The binder covers a stretch of β-strands and adjoining loops on a quercetin dioxygenase-like cupin family protein from Granulicella aggregans, a surface that mixes charged, polar and nonpolar side chains. All structures and binding effects described here come from computation rather than measurement.

Target sequence: MPTSMPAAFALCLILSATPFVAHAQAASSPAPPASTHRITQFENDAVKVWRTTIQPGTPLPLHHHDHPRVLIALAPGTLKIVEESGDTKTINLKVGEAYWLPAMPAGALHQDVNASGQPIEVMVVELEKEN

Starting binder, an 87-residue helical minibinder: QRRQQLRRARRTQRDMQRMLRRFREYQERNAGKNTPQVRQVAAQIVEAERKLAELEAFIAIVEAGAFTGDAEEFRRQMNYFEDFTLV

Predicted structure:
């Protein structure tokens, strides 16, 4: 009838604690692009807010904006916005300052260029409603 | 929270569909040109079509009540789909 008292019982309790640490690290779904990316902060019916990182020297995608945006600089830098027409707008970003970007003409694409030697960091507030 | 998740995901789907249409329109009006921008938009169309199909599959999972992640995990999934508009 008697059976040994296994020390393995205490070892199992130690191993049980390890899965909780591994579970906290399980969130490795699709990562943002290695260089240039955006991360949404929040959105609602009035605004969509995201943070954008633009690395120097990386080709940026062409895209379109149907809505006006407020840009808030989180790092200094020089952002060039190259319109499909070839026209260029240059924004010299100063930390804590805000800049207005209007909605684009229908169908137009533009490209963002980091014209500085370090990453650009901006908070973008896009206005979703037009009254 | 499922209703709000679907609203955001479907809004992103519509935004992707509009952007894809704008890429195709750009390609049409620049037919015959071989600039770096034309080549870049061609690559963007391929990637946008892939991401849109993935987003549609994700929406189906959320609609069926099969998404079991928390709010942070939902946000990370949506960042992947929304990472096509920068400034």
């Amino acid at each position: 009838m008697p059976t040994s008292m296994p020390a393995a019982f205490a070892l199992c309790l130690i191993l049980s604690a390890t899965p909780f640490v591994a579970h906290a690290q399980a969130a490795s779904s699709p990562a943002p692009p290695a260089s240039t990316h955006r991360i949404t902060q929040f959105e609602n019916d009035a605004v969509k807010v995201w943070r954008t990182t633009i690395q120097p020297g990386t080709p940026l995608p062409l895209h379109h904006h149907d809505h006006p945006r407020v840009l808030i600089a989180l790092a200094p830098g020089t952002l060039k916005i190259v319109e499909e027409s070839g026209d260029t707008k240059t924004i010299n970003l100063k930390v804590g300052e805000a800049y207005w970007l209007p909605a684009m003409p229908a169908g137009a694409l533009h490209q963002d260029v980091n014209a500085s030697g370090q990453p650009i960091e901006v908070m973008v507030v896009e206005l979703e409603k037009e009254n | 929270q499922r209703r709000q998740q679907l609203r955001r995901a479907r809004r992103t789907q519509r935004d992707m569909q509009r952007m894809l249409r704008r890429f195709r329109e750009y390609q049409e009006r620049n037919a015959g040109k071989n600039t770096p921008q034309v080549r870049q938009v061609a690559a963007q169309i391929v990637e946008a079509e892939r991401k849109l199909a993935e987003l549609e599959a994700f929406i189906a999972i959320v609609e069926a009540g099969a998404f079991t992640g928390d709010a942070e995990e939902f946000r990370r999934q949506m960042n992947y789909f929304e990472d096509f508009t920068l400034v």

Each design is compared with the template, the best sequence up to that point. Substituted residues belong to the binder, and their contact partners to the target.

The first design changes Gln37 to Trp and Ala66 to Glu. Gln37, in helix 2, touches only target Leu62, and loop residue Ala66 has no stable partner. Predicted binding rises sharply, and this design becomes the template. Trp37 spreads across target Leu62, Val82, Glu83, Glu84, Leu109 and His110. Since Glu66 stays clear of the target, surface buried by the indole ring is the likely cause.

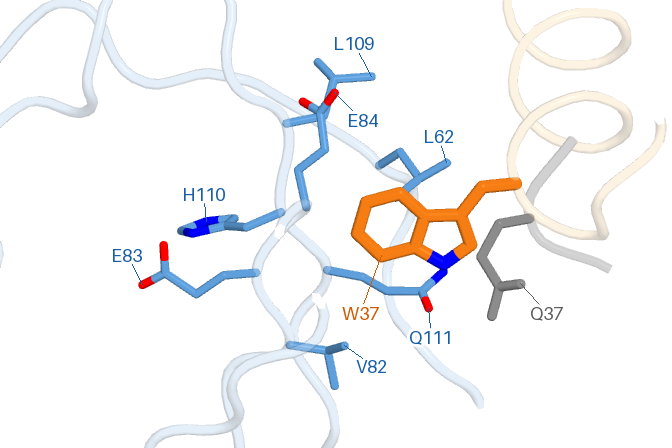
Gln37 to Trp near target Leu62, Glu84 and Leu109, with the old side chain gray, the new one orange and target residues blue. Only one of the repeated predictions is pictured each time, with dashes for its possible hydrogen bonds; the description keeps to bonds found in a majority of the models.

The next design changes Arg11 to Lys, Arg22 to Leu, Gln44 to Asn and Glu82 to Asp. In helix 1, Arg11 engages target Glu43, Asn44 and Lys48, while Arg22 meets His64, Gly107 and Asp66. Gln44 (helix 2) contacts target Pro61 and Leu62, hydrogen-bonding to the latter's backbone, and Glu82 (helix 3) binds Arg38 and Thr40. The model reports greatly impaired binding. The binder shifts, and the shorter side chains lose target Asn44, Asp66, Pro61 and Arg38, so no single cause stands out.

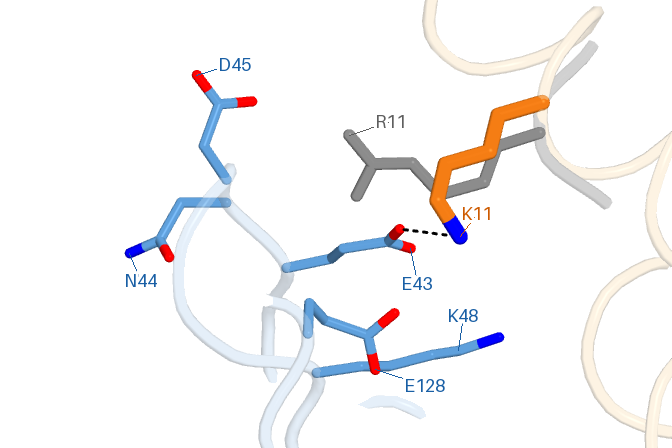
Arg11 to Lys near target Glu43, Asn44 and Lys48.

Arg22 to Leu is then paired with Tyr26 to Val, replacing a salt bridge to target Asp66 and a helix 1 ring lying against Glu84 and Leu109. In silico, the pair should lower affinity substantially. Both new residues touch target Leu109, but neither the salt bridge nor the ring's Glu84 contact survives. Valine probably covers too little of this patch.

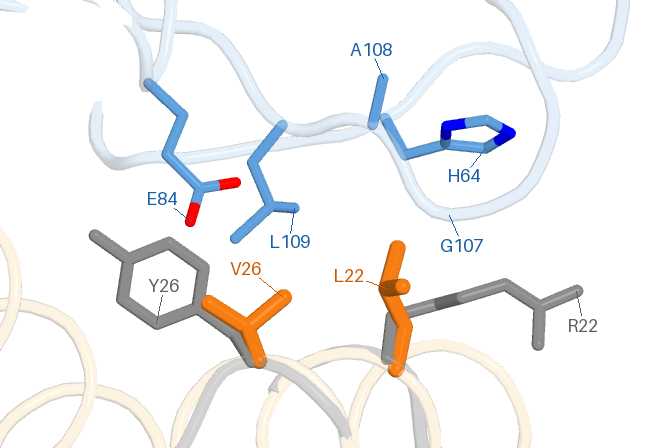
Arg22 to Leu and Tyr26 to Val near target His64, Glu84 and Leu109, with the old binder overlaid on the new pose.

Another design changes Arg18 to Trp, Phe23 to Leu, Gln44 to Leu and Asn79 to His. Arg18 pairs with target Asp66, Phe23 rests on Leu62 and Leu109, and Gln44 and Asn79 hydrogen-bond to the backbones of Leu62 and Thr40, respectively. Together, the changes greatly decrease predicted affinity. The pose moves, these polar links disappear and Leu23 only grazes its partners, losses that Trp18 lying against target His64 and Asp66 apparently cannot offset.

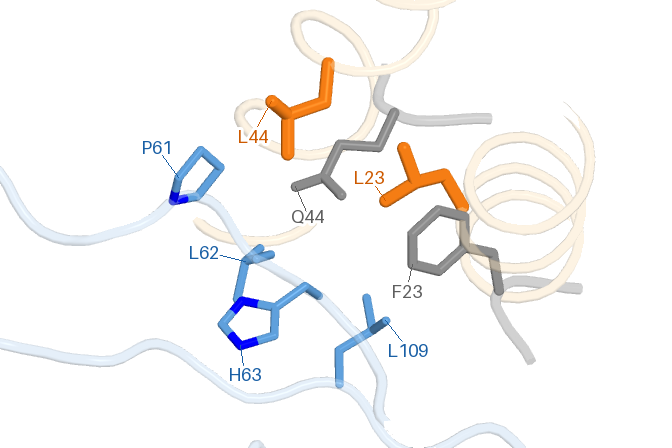
Gln44 to Leu and Phe23 to Leu near target Pro61, Leu62 and Leu109.

Arg11 to Glu and Trp37 to Leu alter a salt bridge to target Glu43 and the broad indole contact. Modelled binding drops steeply. Glu11 faces the like charge of target Glu43, and Leu37 reaches only Leu62. Repulsion and lost surface plausibly both contribute.

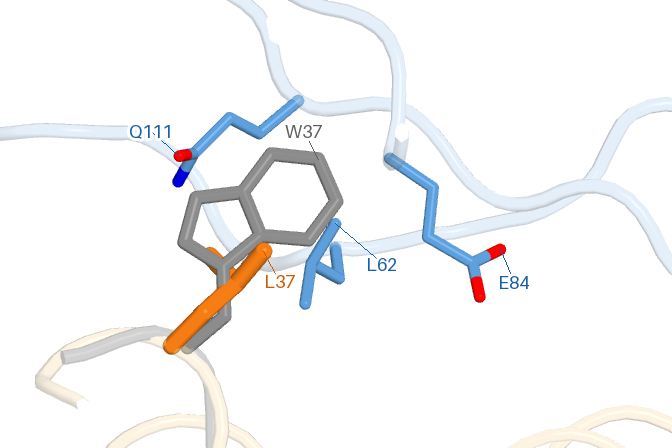
Trp37 to Leu near target Leu62, Glu84 and Gln111, with the old binder overlaid on the new pose.

In helix 1, Arg8 to Gln accompanies Met19 to Ser. Arg8 binds target Thr40 and Glu43, and Met19 lies against His63 and His64. The model indicates impaired binding. Gln8 touches target Glu43 without a salt bridge, and Ser19, probably too short, has no lasting contact.

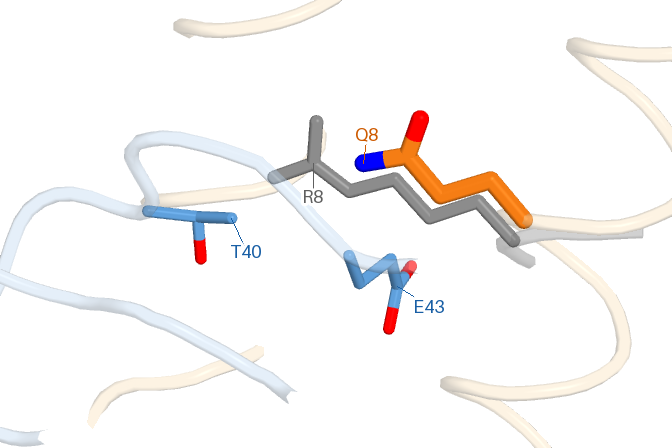
Arg8 to Gln near target Thr40 and Glu43.

Trp37 to Gln and Gln44 to Ile replace residues that both touch target Leu62. In silico, this should weaken affinity considerably. Gln37 retains only target Leu62, and Ile44 only Pro61. The result is consistent with the indole driving the first design's gain, although Ile44 may share responsibility.

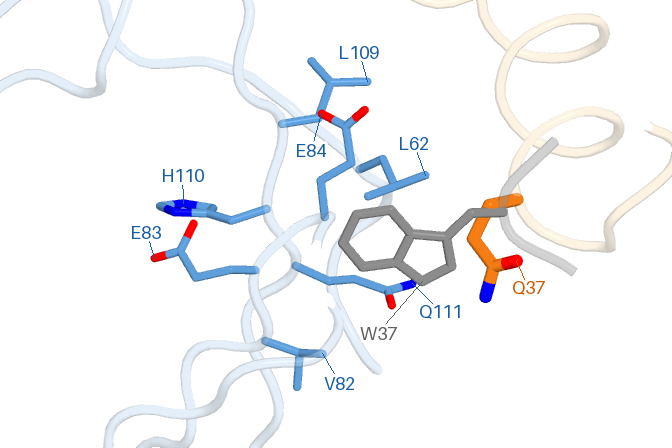
Trp37 to Gln near target Leu62, Val82, Glu84 and Leu109.

The following design changes Arg8 to Lys, Arg22 to Pro, Tyr26 to Trp and Glu82 to Leu. The outgoing charges pair with target Glu43, Asp66 and Arg38, respectively, and Tyr26 covers Glu84 and Leu109. These changes markedly decrease computed affinity. Lys8 and Trp26 keep their main partners, but Pro22 and Leu82 make only glancing contact and the binder moves. Proline, lacking a backbone NH, may also distort helix 1.

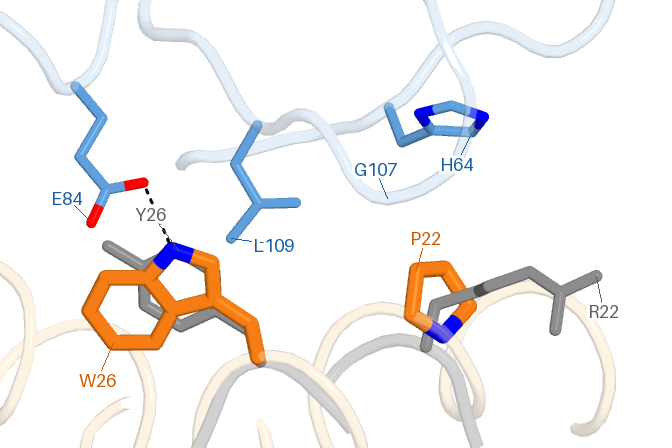
Tyr26 to Trp and Arg22 to Pro near target His64, Glu84 and Leu109, with the old binder overlaid on the new pose.

Arg11 to Lys returns with Arg22 to Met, at the positions that form salt bridges to target Glu43 and Asp66. Predicted binding drops. Lys11 pairs with target Glu128 instead and sits near the like-charged Lys48, while Met22 keeps only His64. The new ion pair seemingly does not make up for the lost contacts.

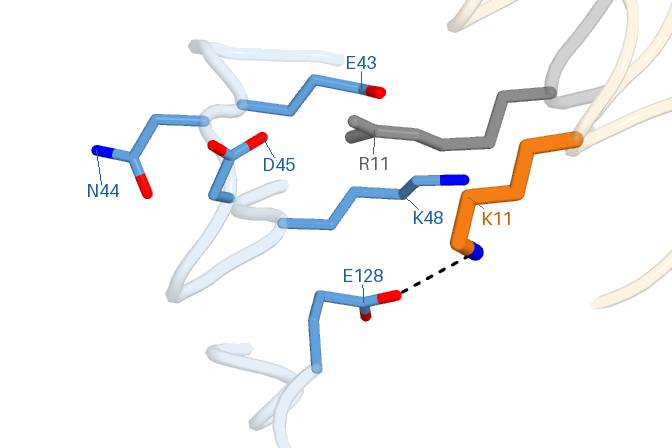
Arg11 to Lys near target Glu43, Lys48 and Glu128.

A further design changes Arg22 to Tyr, Phe23 to Trp, Asn79 to Asp and Val87 to Leu. Arg22 and Phe23 face the target loops bearing His64 and Leu109, Asn79 contacts Ile39 and Thr40, and the C-terminal Val87 touches Arg69 and Leu71. The model reports improved binding, and all four substitutions enter the template. Tyr22 hydrogen-bonds to target Asp66, and Trp23 to the Leu62 backbone. Asp79 gains a salt bridge to target Arg38, and Leu87 nestles among Thr52, Ile54, Leu79 and Asp112. Any of these could contribute.

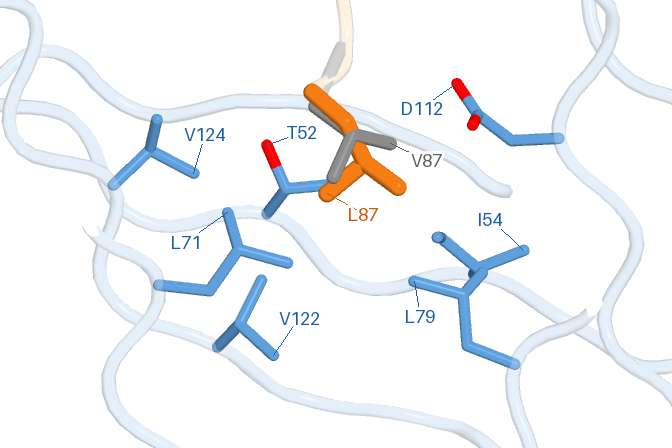
Val87 to Leu among target Thr52, Ile54, Leu71, Leu79 and Asp112.

Trp37 to Arg is combined with Phe84 to Ile. The indole now also reaches target Gln111, while Phe84, in the binder's tail, brushes Pro61 and His63. In silico, the pair should lower affinity. The pose shifts and Ile84 has no stable partner. Arg37 hydrogen-bonds to target Gln111 and the Glu84 backbone, apparently an incomplete substitute for the ring.

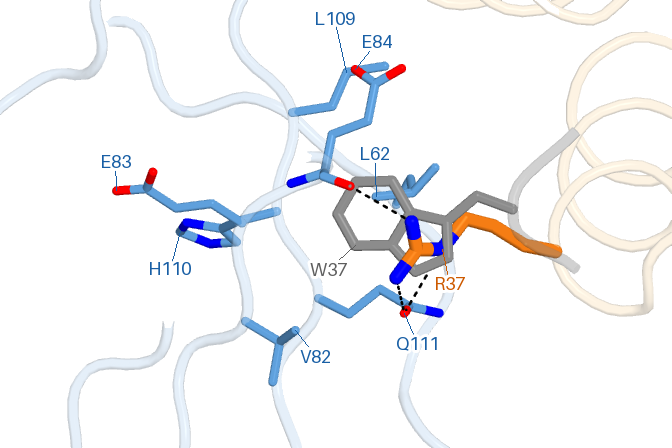
Trp37 to Arg near target Leu62, Glu84 and Gln111.

Gln1 to Met and Tyr26 to Phe affect a terminus without stable contacts and the ring against target Glu84 and Leu109. The changes leave predicted affinity essentially unaltered, and the template is retained. Met1 stays free and Phe26 keeps the same partners, suggesting that the hydroxyl is dispensable.

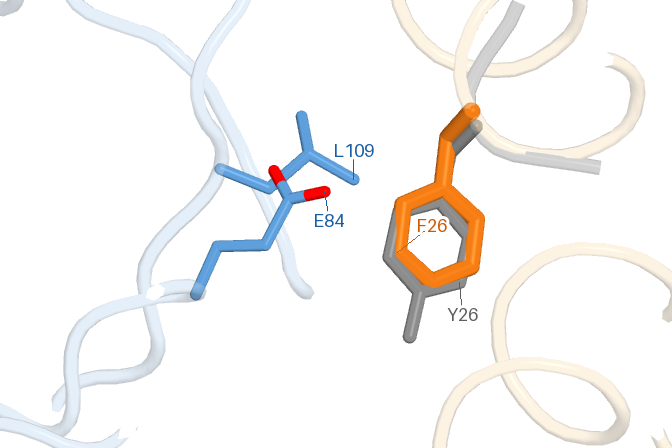
Tyr26 to Phe near target Glu84 and Leu109.

Helix 2 next receives Trp37 to Ile, Gln40 to Trp, Val41 to Thr and Gln44 to Met. All the outgoing residues touch target Leu62, and Gln40 also hydrogen-bonds to Gln111 and the Leu60 backbone. Computed binding falls sharply. The binder shifts, Ile37 retains only target Leu62, Thr41 scarcely reaches it, and Trp40 and Met44 meet only Pro61. A tryptophan one turn along evidently does not restore the lost contacts.

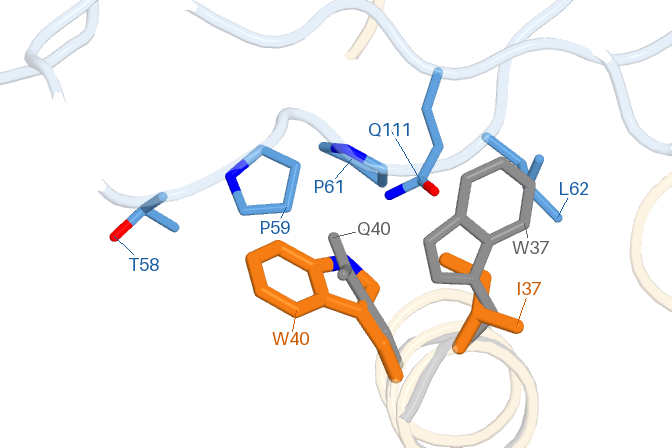
Trp37 to Ile and Gln40 to Trp near target Pro61, Leu62 and Gln111, with the old binder overlaid on the new pose.

Trp37 to His and Gln44 to Arg again replace neighbors of target Leu62. The model yields severely impaired binding. In the altered pose, His37 contacts only target Leu62 and Gln111, and Arg44 only Pro61. Imidazole is probably too small to span the indole's site, though Arg44 may add to the loss.

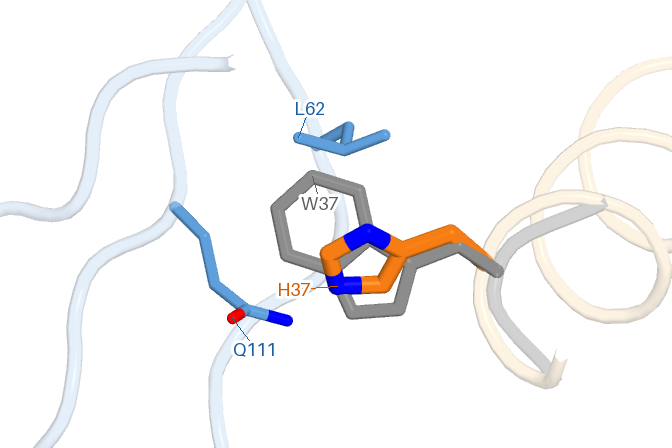
Trp37 to His near target Leu62 and Gln111, with the old binder overlaid on the new pose.

Met19 to Gln is paired with Leu86 to Tyr. Met19 rests on target His63 and His64, while Leu86 touches His37, Arg38 and Thr52 and binds Trp50 and Thr52 through backbone hydrogen bonds. In silico, affinity should decline. Gln19 hydrogen-bonds to both histidines, and Tyr86 keeps the backbone bonds while reaching target Thr36, Leu60 and Pro61. These contacts do not explain the decline.

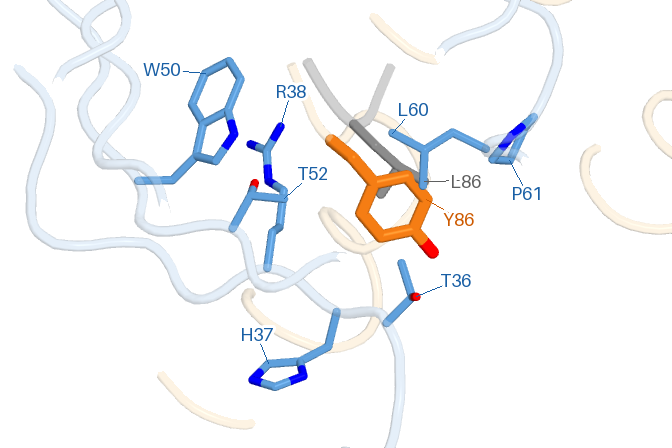
Leu86 to Tyr near target His37, Thr52, Leu60 and Pro61.

Tyr22 to Val and Gln44 to Ser replace hydrogen-bonding partners of target Asp66 and the Leu62 backbone. The changes have little effect on modelled affinity, and the template stands. Val22 still touches target His64 and Gly107, while Ser44 only skims Pro61. Neither hydrogen bond appears essential, which cautions against attributing earlier losses to these links alone.

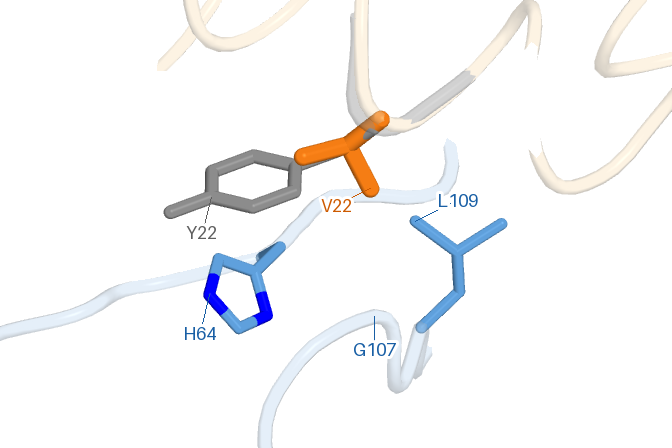
Tyr22 to Val near target His64, Gly107 and Leu109, with the old binder overlaid on the new pose.

Asp79 to Asn and Leu87 to Val restore the starting residues at positions that engage target Arg38 and the pocket around Ile54. Predicted binding drops. Asn79 lacks the salt bridge, and Val87 touches target Leu71 but loses Thr52, Ile54 and Leu79. At least one of Asp79 and Leu87 therefore seems to matter.

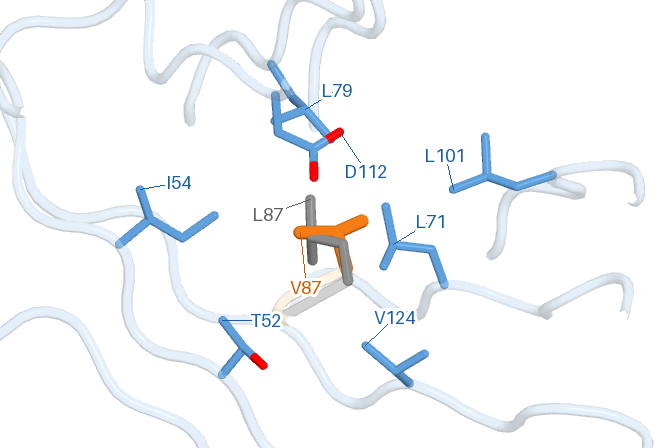
Leu87 to Val among target Thr52, Ile54, Leu71 and Leu79.

Tyr26 to Phe, beside target Glu84 and Leu109, is now joined by Glu82 to Arg, which replaces a salt bridge to Arg38. The model reports improved binding, and both substitutions are carried forward. Phe26 keeps its contacts, while Arg82 pairs with target Glu43 and hydrogen-bonds to Thr40, despite lying against the like-charged Arg38. Because Phe26 appeared neutral earlier, Arg82 is the likelier contributor.

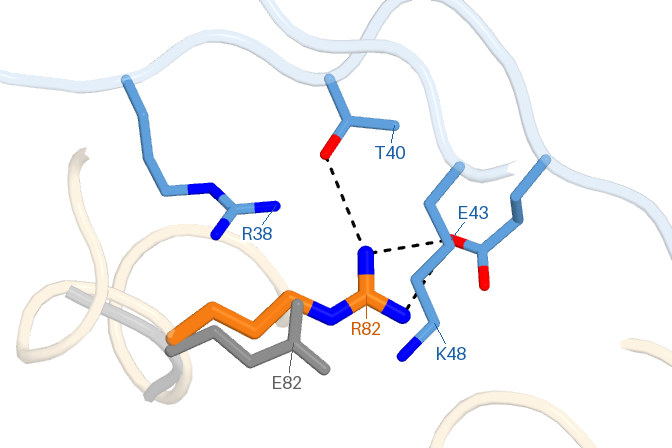
Glu82 to Arg near target Arg38, Thr40 and Glu43.

Tyr22 to Leu and Gln44 to Lys replace contacts with target His64, Asp66 and Gly107, and with Pro61 and Leu62. In silico, they should lower affinity greatly. Leu22 trades target Asp66 for Leu109, and Lys44 keeps only Pro61. Since valine and serine were tolerated here, the loss may reflect the shifted pose, in which binder Trp23 and Trp37 both leave target Leu109.

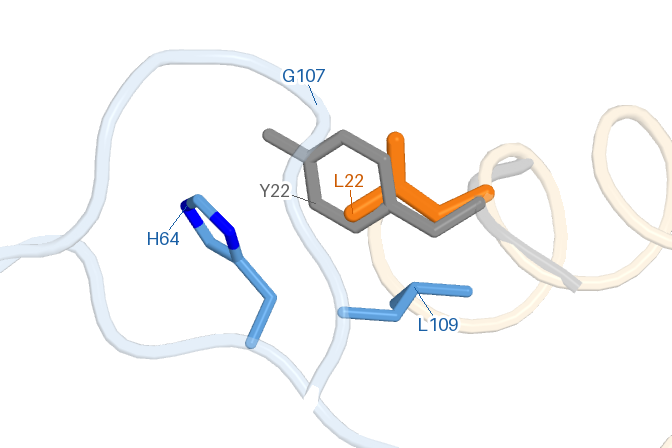
Tyr22 to Leu near target His64, Gly107 and Leu109, with the old binder overlaid on the new pose.

The best design overall is the template carrying Tyr22, Trp23, Phe26, Trp37, Glu66, Asp79, Arg82 and Leu87. It is predicted to bind far better than the starting binder, with a confidently modelled interface.

Final binder: QRRQQLRRARRTQRDMQRMLRYWREFQERNAGKNTPWVRQVAAQIVEAERKLAELEAFIAIVEAGEFTGDAEEFRRQMDYFRDFTLL

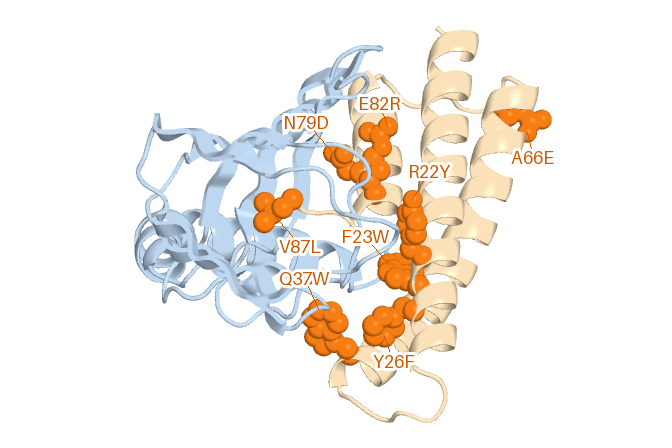
The final complex, with the target pale blue, the binder pale orange and side chains that differ from the start as orange spheres.

The predictions most clearly favor tryptophan at binder position 37, spanning target Leu62, Val82, Glu84 and Leu109, with aromatic residues at 23 and 26 also covering Leu109. They favor complementary charges from helix 3, with Asp79 for target Arg38 and Arg82 for Glu43. In the tail, Leu86 binds the target strand through its backbone, and Leu87 occupies the pocket by target Ile54. The best design also keeps Arg8, Arg11 and Met19, along with Tyr22 and Gln44, although valine and serine are tolerated together at the last two positions.

Because substitutions came in groups, individual penalties remain uncertain. The predictions nonetheless argue against replacing Trp37, placing an acid at binder position 11 beside target Glu43, introducing proline into helix 1, or putting long or nonpolar side chains at binder position 44.